The starting design is a nanobody of 115 residues, modelled against a DUF6968 domain-containing protein from Leptospira.

Target sequence: MIEKQFKLGTVIAERELFFQSKNKKQKIIVKIGKPKYLQKPDDCWYCPIQITGIGSQKIRAVYGVDSMQSLQLAIKMIIIDLSHFQKTQPGKLTWLGQERKVISKIFLVSNATL

Starting nanobody: QVQLQESGGGLVQAGGSLRLSCAVSGIEVSDAFGYWYRQAPGKQRELVAIIRFGTSIKYADSAKGRFTISRDNTKNTVYLQMDNLKPEDTAVYYCNALYFDSRYWGQGTQVTVSS

Predicted structure:
Amino acid sequence: MIEKQFKLGTVIAERELFFQSKNKKQKIIVKIGKPKYLQKPDDCWYCPIQITGIGSQKIRAVYGVDSMQSLQLAIKMIIIDLSHFQKTQPGKLTWLGQERKVISKIFLVSNATL
Amino acid sequence: QVQLQESGGGLVQAGGSLRLSCAVSGIEVSDAFGYWYRQAPGKQRELVAIIRFGTSIKYADSAKGRFTISRDNTKNTVYLQMDNLKPEDTAVYYCNALYFDSRYWGQGTQVTVSS
């Protein structure tokens, strides 16, 4: 697989968050692009993502065997990145005006057992 | 820190078999695509096999019917079983993992097939 510059393409989901530190409020925008098919040799899918307001702002591609898995893994990666940022930076991550300490609960409806 | 460590290479006679192992630390192979590449002296590196999630497997034409890629998620290890080896299979074999948006390489293991 060759390294590429990826495009976000059609945005299918978006979330606005804020990071509040001292007297500063920093907007964070999470965007998920429509999964795209990647032909041979890999024959797989990738889901473009972008997180702006922190880090590199670079568009990244999260790979899966089909469009559903690439989307699922993209959401998982966003949770990992935001959780890491929250743990390593002094401040509070907020959504809808409330501090959110457990990032996965922002992106998942419920962690009900099945 | 992600590390990929190949092992199982060596010298084998034509017609013989070898099993290569790629022990992975720092990421879960169950969440990654696994790859084997090889590079013979004076040649470009070429893909040998891909193992994706589940049983989604692809082989290069040169490997079909002779090589089998697999993984053991409990040992966090990717394997390449090589059967009916030929002198033209002589190369350094590299494992590689694509994890989320990142690709990681091992150091390679030498396979030498004598006639």

Residues are numbered sequentially along each chain, not by an antibody scheme. Every structure and every effect on binding here is a computed prediction, not a measurement.

All three binding loops meet the target. In CDR3, Phe100 lies against target Val62, Leu73, Lys76 and Met77, while Asp101 and Arg103 form salt bridges with target Arg60 and Asp42. In CDR1, Phe33 covers target Cys44, Gly64 and Val65. Nearby, Tyr35 joins Arg52 and Lys58 of CDR2 in holding the target's acidic loop at Asp42 and Asp43.

Each candidate is made from the running best, and its changes carry forward only if it does better.

## Candidate 1: positions 53, 98 and 101

Q: Do Phe53Tyr, Leu98Asn and Asp101Leu compromise binding?

A: Yes, predicted binding is far worse. Binder Leu98 originally touches target Met1 and Tyr63, and Phe53 touches target Val65, Gln69 and Leu73. Both become more polar, while leucine at 101 cannot form a salt bridge with target Arg60. The variant has no reliable placement, so these are only possible causes.

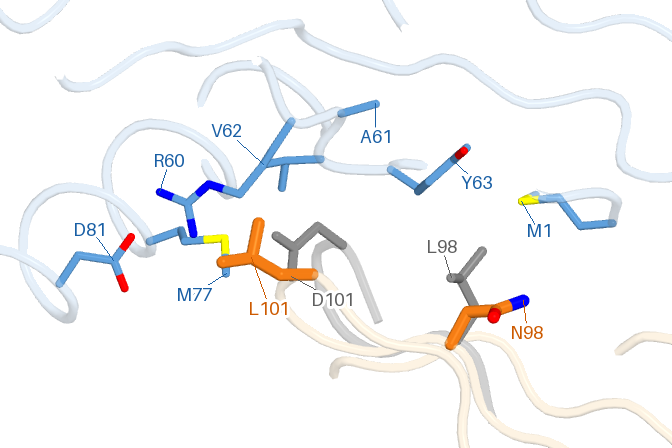
Asp101Leu and Leu98Asn overlaid on the earlier pose near target Met1, Arg60 and Tyr63, with old side chains gray, new ones orange and target residues blue. These views use one predicted model apiece and draw its polar contacts as dashes; the text goes by what most predictions agree on, which may be fewer bonds.

## Candidate 2: positions 33, 100 and 101

Q: Does the variant with Phe33Ala, Phe100Leu and Asp101Gly outperform the running best?

A: No, it is predicted to underperform, and its position on the target is uncertain. Two aromatic rings and the charge facing target Arg60 disappear together, which plausibly leaves too little to hold the nanobody in place.

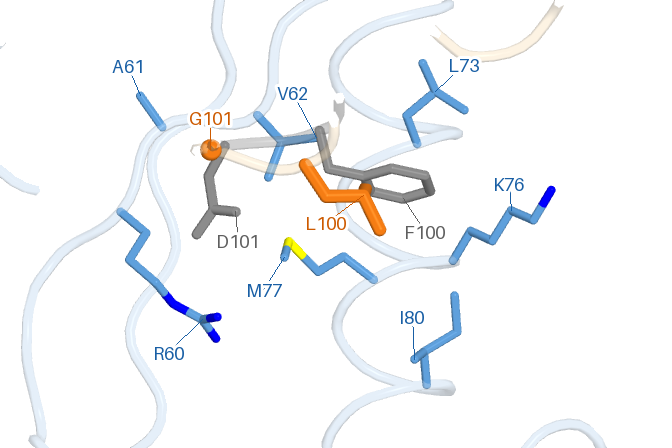
Phe100Leu and Asp101Gly overlaid on the earlier pose near target Arg60, Val62 and Met77.

## Candidate 3: position 54

Q: Does Gly54Glu leave binding intact?

A: Yes, and predicted binding improves, making this the running best. Neither residue at this CDR2 position touches the target consistently, so contacts do not explain the gain. Replacing a flexible glycine might steady the loop.

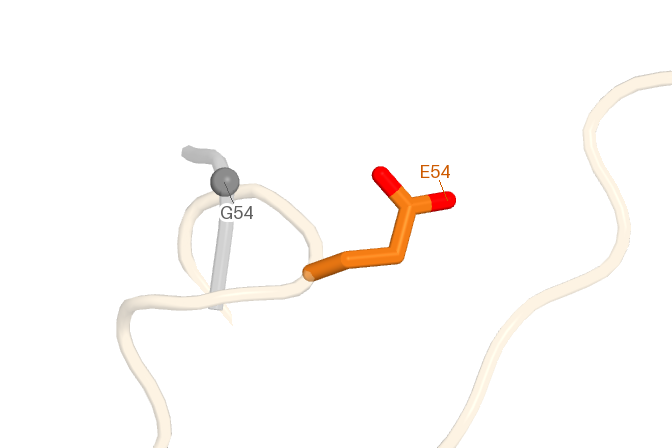
Gly54Glu, with no target residue near enough to draw.

## Candidate 4: positions 52, 98 and 103

Q: Weaker or stronger: the binder with Arg52Lys, Leu98Tyr and Arg103Trp?

A: Much weaker in the prediction, with no dependable pose. In the running best, Arg52 hydrogen-bonds to the acidic loop's backbone, Leu98 meets target Tyr63, and Arg103 pairs with target Asp42. Losing that charge pair or crowding CDR3 with larger rings could be costly, but the effects cannot be separated.

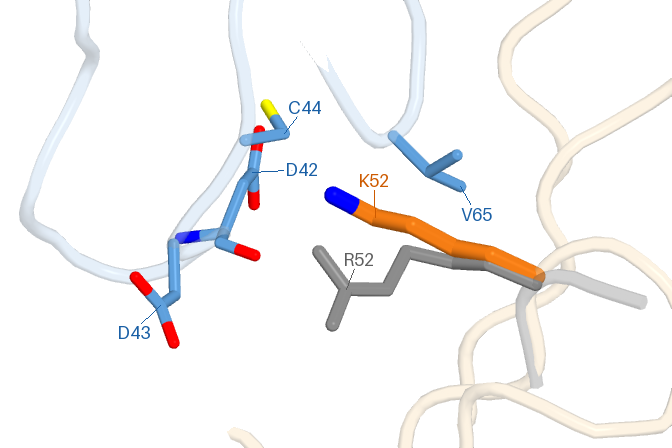
Arg52Lys overlaid on the earlier pose near target Asp42, Asp43 and Val65.

## Candidate 5: position 35

Q: Does Tyr35Lys compromise binding?

A: Yes, modelled binding falls. Tyrosine rests against target Asp42 and hydrogen-bonds to it, whereas lysine forms a salt bridge. Meanwhile, binder Arg52 loses its hydrogen bonds to the acidic loop's backbone, and Phe100 loses touch with target Ile80. The new charge pair apparently cannot make up for the disturbed fit.

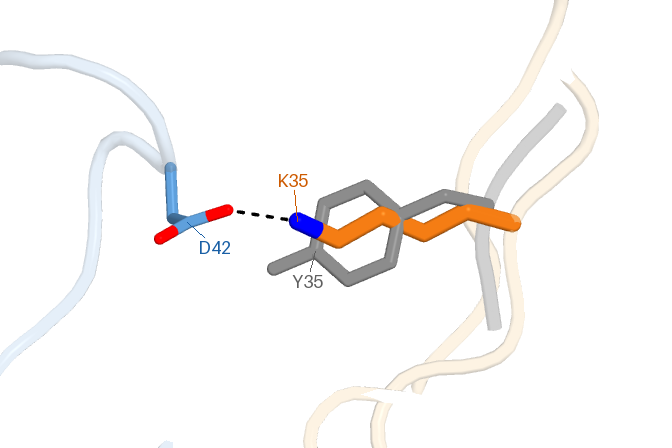
Tyr35Lys beside target Asp42.

## Candidate 6: positions 53, 100 and 101

Q: Do Phe53Tyr, Phe100Ile and Asp101Trp improve on the running best?

A: No, computed binding is far poorer, and no trustworthy pose emerges. Isoleucine may cover the hydrophobic patch around target Val62 and Met77 less well than phenylalanine, and tryptophan offers target Arg60 no opposite charge. The added hydroxyl at binder position 53 could also contribute.

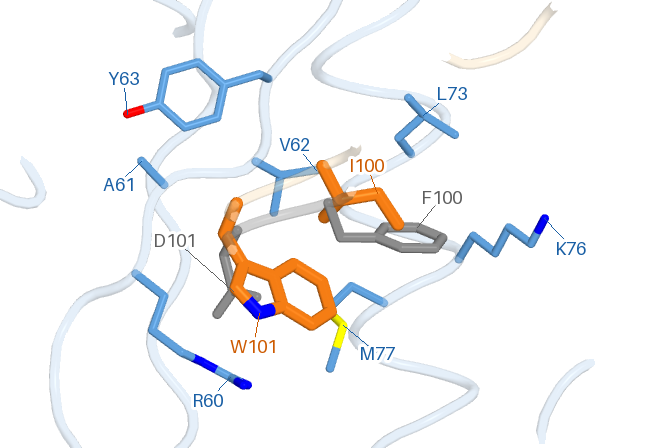
Phe100Ile and Asp101Trp near target Arg60, Val62, Leu73 and Met77.

## Candidate 7: position 33

Q: Does binding survive Phe33Leu?

A: Yes, predicted binding is essentially untouched, so the running best keeps Phe33. Leucine still reaches target Gly64 and Val65 but gives up Cys44 and Tyr63. Contacts around the acidic loop rearrange, including a salt bridge gained between binder Arg52 and target Asp43, which may offset the smaller footprint.

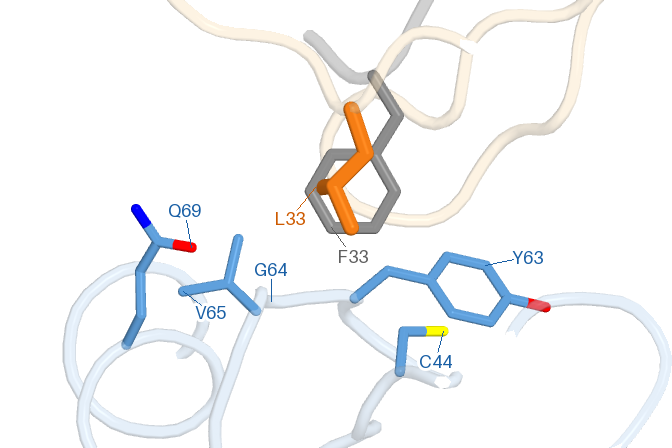
Phe33Leu near target Cys44, Tyr63, Gly64 and Val65.

## Candidate 8: positions 33, 52 and 55

Q: Is binding weaker or stronger with Phe33Trp, Arg52Lys and Thr55Gly?

A: It is predicted to be far weaker. Binder Thr55 has no lasting contact to lose, while Phe33 lies against the surface around target Gly64, where tryptophan may be too bulky. The variant cannot be placed reliably, so the cause stays open.

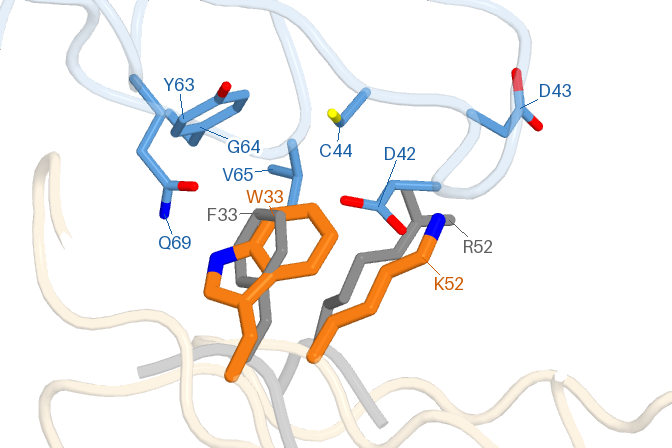
Phe33Trp and Arg52Lys near target Asp42, Asp43, Gly64 and Val65.

## Candidate 9: positions 33, 52 and 100

Q: Do Phe33His, Arg52Lys and Phe100Met hurt binding?

A: Yes, expected binding drops. Binder Lys52 preserves arginine's hydrogen bonds to the target backbone, but His33 no longer reaches target Cys44 or Tyr63, and Met100 misses target Leu73. Reduced hydrophobic coverage is a reasonable explanation, though no single change is isolated.

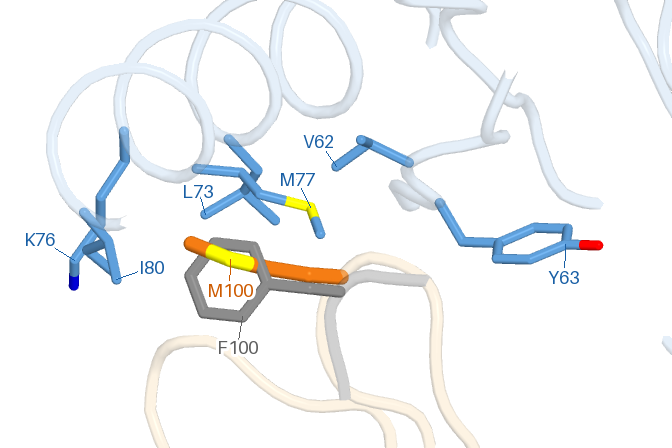
Phe100Met among target Val62, Leu73, Lys76, Met77 and Ile80.

## Candidate 10: positions 33, 35 and 101

Q: Does combining Phe33Lys, Tyr35Arg and Asp101Ile beat the running best?

A: No, predicted binding is worse, and the nanobody shifts. Its Lys33 pairs with target Asp43 and its Arg35 bonds to the backbone of target Asp42, while its Arg52 loses its bonds to that loop. Binder Ile101 touches target Met77 but gives up the Arg60 salt bridge. The added positive charges seem to displace existing interactions.

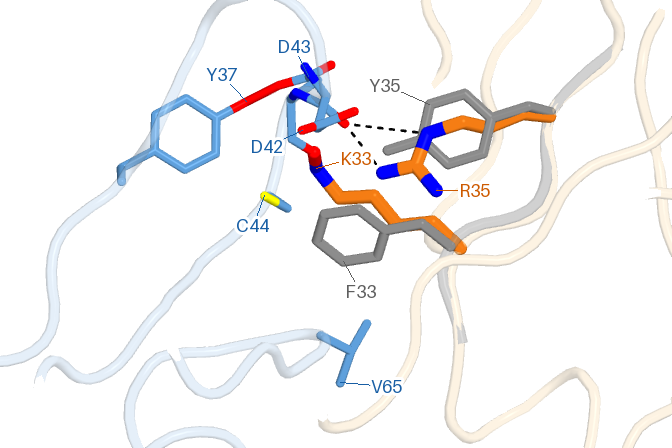
Phe33Lys and Tyr35Arg near target Asp42, Asp43 and Cys44, with the old binder overlaid on the new pose.

## Candidate 11: positions 50, 52 and 53

Q: Do Ile50Met, Arg52Lys and Phe53Leu leave binding intact?

A: Yes, and modelled binding improves, so all three enter the running best. Met50 rests on target Asp42, which isoleucine only grazes. Lys52 keeps the bonds to the loop backbone and trades contact with target Val65 for a salt bridge to Asp43. Leu53 retains target Gln69 but not Val65. A better fit to the acidic loop may explain the joint gain.

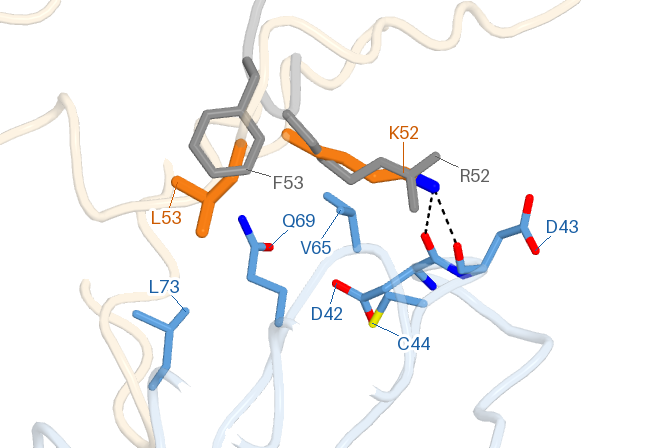
Arg52Lys and Phe53Leu near target Asp42, Asp43, Val65 and Gln69.

## Candidate 12: positions 33, 101 and 103

Q: Weaker or stronger: the binder with Phe33Ile, Asp101Glu and Arg103Lys?

A: Far weaker, by prediction. Both salt bridges survive, yet Glu101 loses contact with target Met77 and Ile33 with target Cys44. Binder Met50 also lets go of target Asp42, and Lys52 loses its bond to that residue's backbone. Every charge is conserved, which suggests that side-chain shape and length matter too.

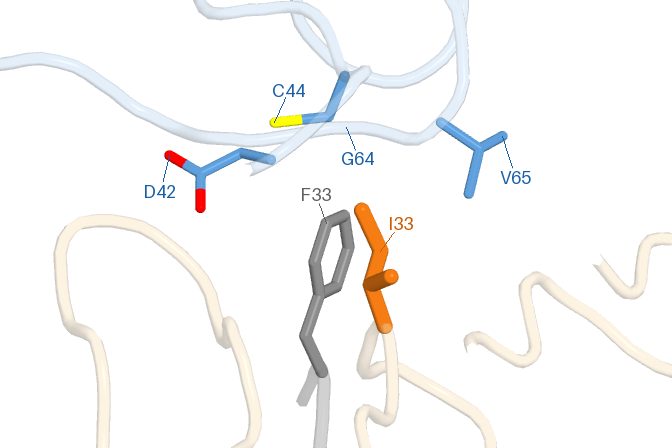
Phe33Ile near target Asp42, Cys44, Gly64 and Val65.

## Candidate 13: positions 31, 33 and 101

Q: Is binding compromised by Asp31Asn, Phe33Asp and Asp101Asn?

A: Yes, the predicted loss is large, and the pose is unresolved. The asparagines remove the charges that pair with target Lys76 and Arg60. Aspartate at 33 replaces a hydrophobic ring with a negative charge near the target's acidic loop. Any of these could be damaging.

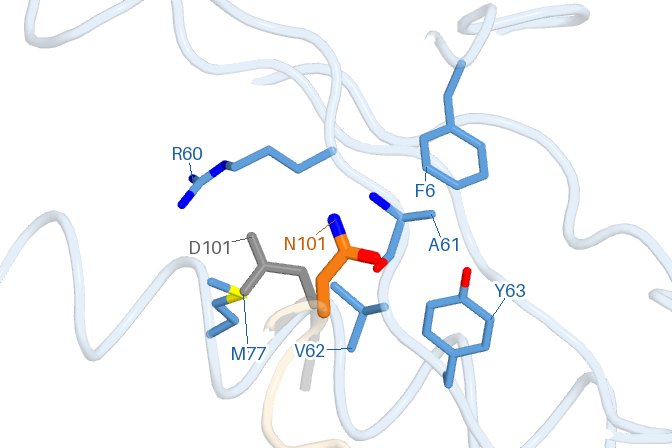
Asp101Asn overlaid on the earlier pose near target Arg60, Val62 and Met77.

## Candidate 14: positions 33, 102 and 103

Q: Does the variant with Phe33Trp, Ser102Thr and Arg103His outperform the running best?

A: No, its computed binding falls far short. Trp33 adds contact with target Tyr63, but binder Tyr35 loses its hold on target Asp42, and His103 does not keep arginine's salt bridge to it. Position 102 makes no regular contact either way. A loosened grip on Asp42 is a likely cause.

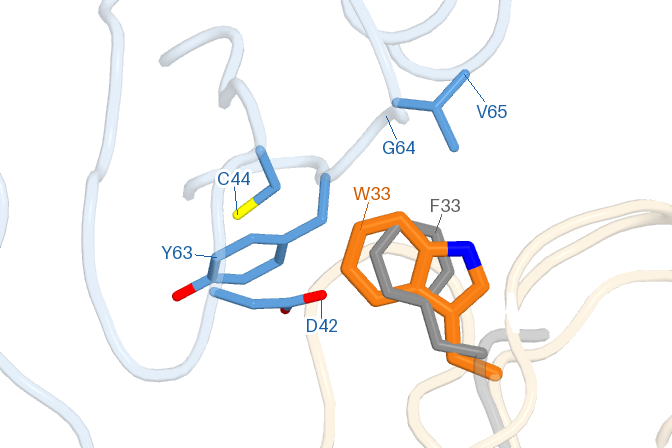
Phe33Trp near target Asp42, Cys44, Tyr63 and Val65.

## Candidate 15: position 50

Q: Does Met50Ile, a return to the starting residue, preserve binding?

A: Yes, and predicted binding improves, so the running best takes isoleucine back. It only brushes target Pro41 and Asp42, but binder Lys58 gains a hydrogen bond to the Pro41 backbone, perhaps because the loop can settle differently. The gain in candidate 11 therefore appears to come from Arg52Lys, Phe53Leu or both.

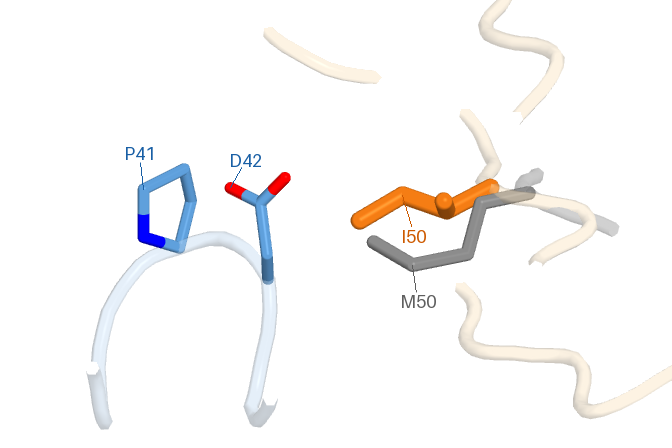
Met50Ile beside target Pro41 and Asp42.

## Candidate 16: positions 30, 55 and 56

Q: Is the binder weaker or stronger with Ser30Gly, Thr55Gly and Ser56Ile?

A: Stronger in the prediction, and all three carry forward. Ile56 reaches target Val65, where serine has no stable contact, and binder Lys52 picks up its salt bridge with target Asp43 again. Positions 30 and 55 still make no consistent contact. The hydrophobic pairing is a plausible cause, though the glycines may also help by reshaping their loops.

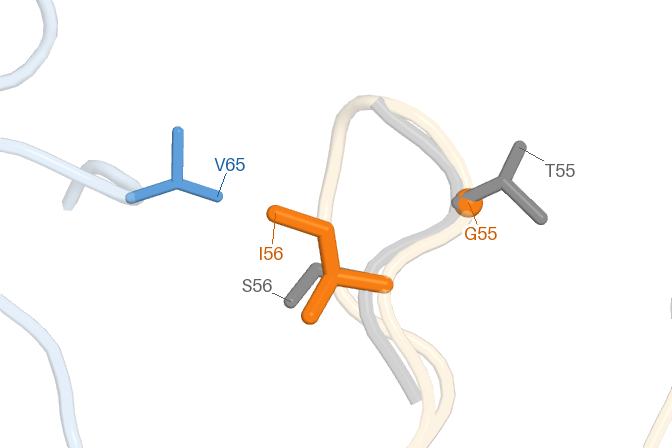
Ser56Ile and Thr55Gly near target Val65.

## Candidate 17: position 101

Q: Does Asp101Phe compromise binding?

A: Yes, predicted binding falls sharply. The ring touches target Arg60 and Met77, but the salt bridge with Arg60 is gone, and binder Phe100 loses its backbone hydrogen bond to target Tyr63. This single change suggests that aspartate both supplies a charge and helps keep CDR3 aligned with the target strand.

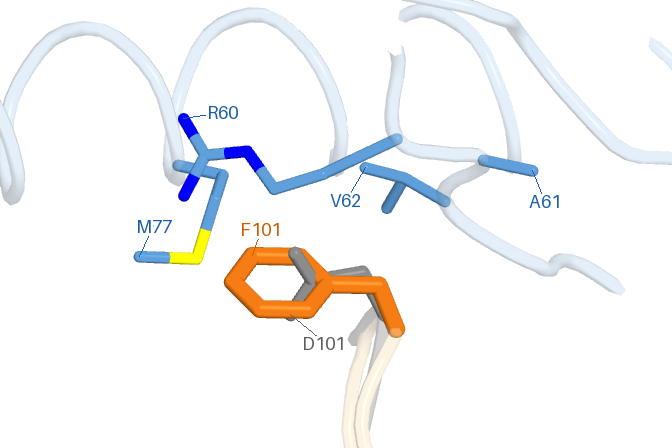
Asp101Phe near target Arg60, Val62 and Met77.

## What this target wants

The overall best is candidate 16, predicted to bind far better than the start, with a confidently modelled interface. It carries Ser30Gly, Arg52Lys, Phe53Leu, Gly54Glu, Thr55Gly and Ser56Ile.

Final nanobody: QVQLQESGGGLVQAGGSLRLSCAVSGIEVGDAFGYWYRQAPGKQRELVAIIKLEGIIKYADSAKGRFTISRDNTKNTVYLQMDNLKPEDTAVYYCNALYFDSRYWGQGTQVTVSS

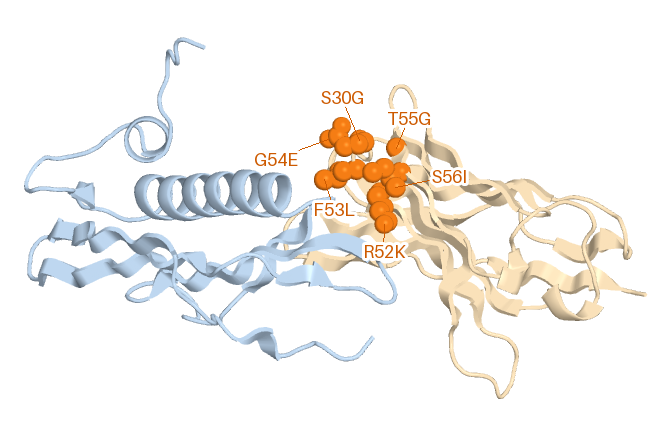
The final complex, with the target pale blue, the binder pale orange and side chains that differ from the start as orange spheres.

In CDR3, the predictions favor keeping the original residues. Phe100 covers target Val62, Leu73, Lys76, Met77 and Ile80, and Leu98 meets target Tyr63. Asp101 and Arg103 supply opposite charges to target Arg60 and Asp42. Every candidate altering these positions fares worse, although only position 101 is tested alone.

In CDR1, they favor Tyr35 against target Asp42 and a moderately sized hydrophobic residue at 33, where phenylalanine and leucine perform alike.

The gains center on CDR2. The favored combination has Ile50, Lys52 and Lys58 along the target's acidic loop, Leu53 beside target Gln69, and Ile56 against target Val65. Glu54 helps on its own and hydrogen-bonds to target Gln69 in the final model.

The predictions argue against swapping Tyr35 for a positive residue or removing the charge at 101. Less directly, they also disfavor tryptophan or charged residues at 33 and the loss of the ring at 100. They reward added contact at the edge of the interface that leaves its central rings and salt bridges in place.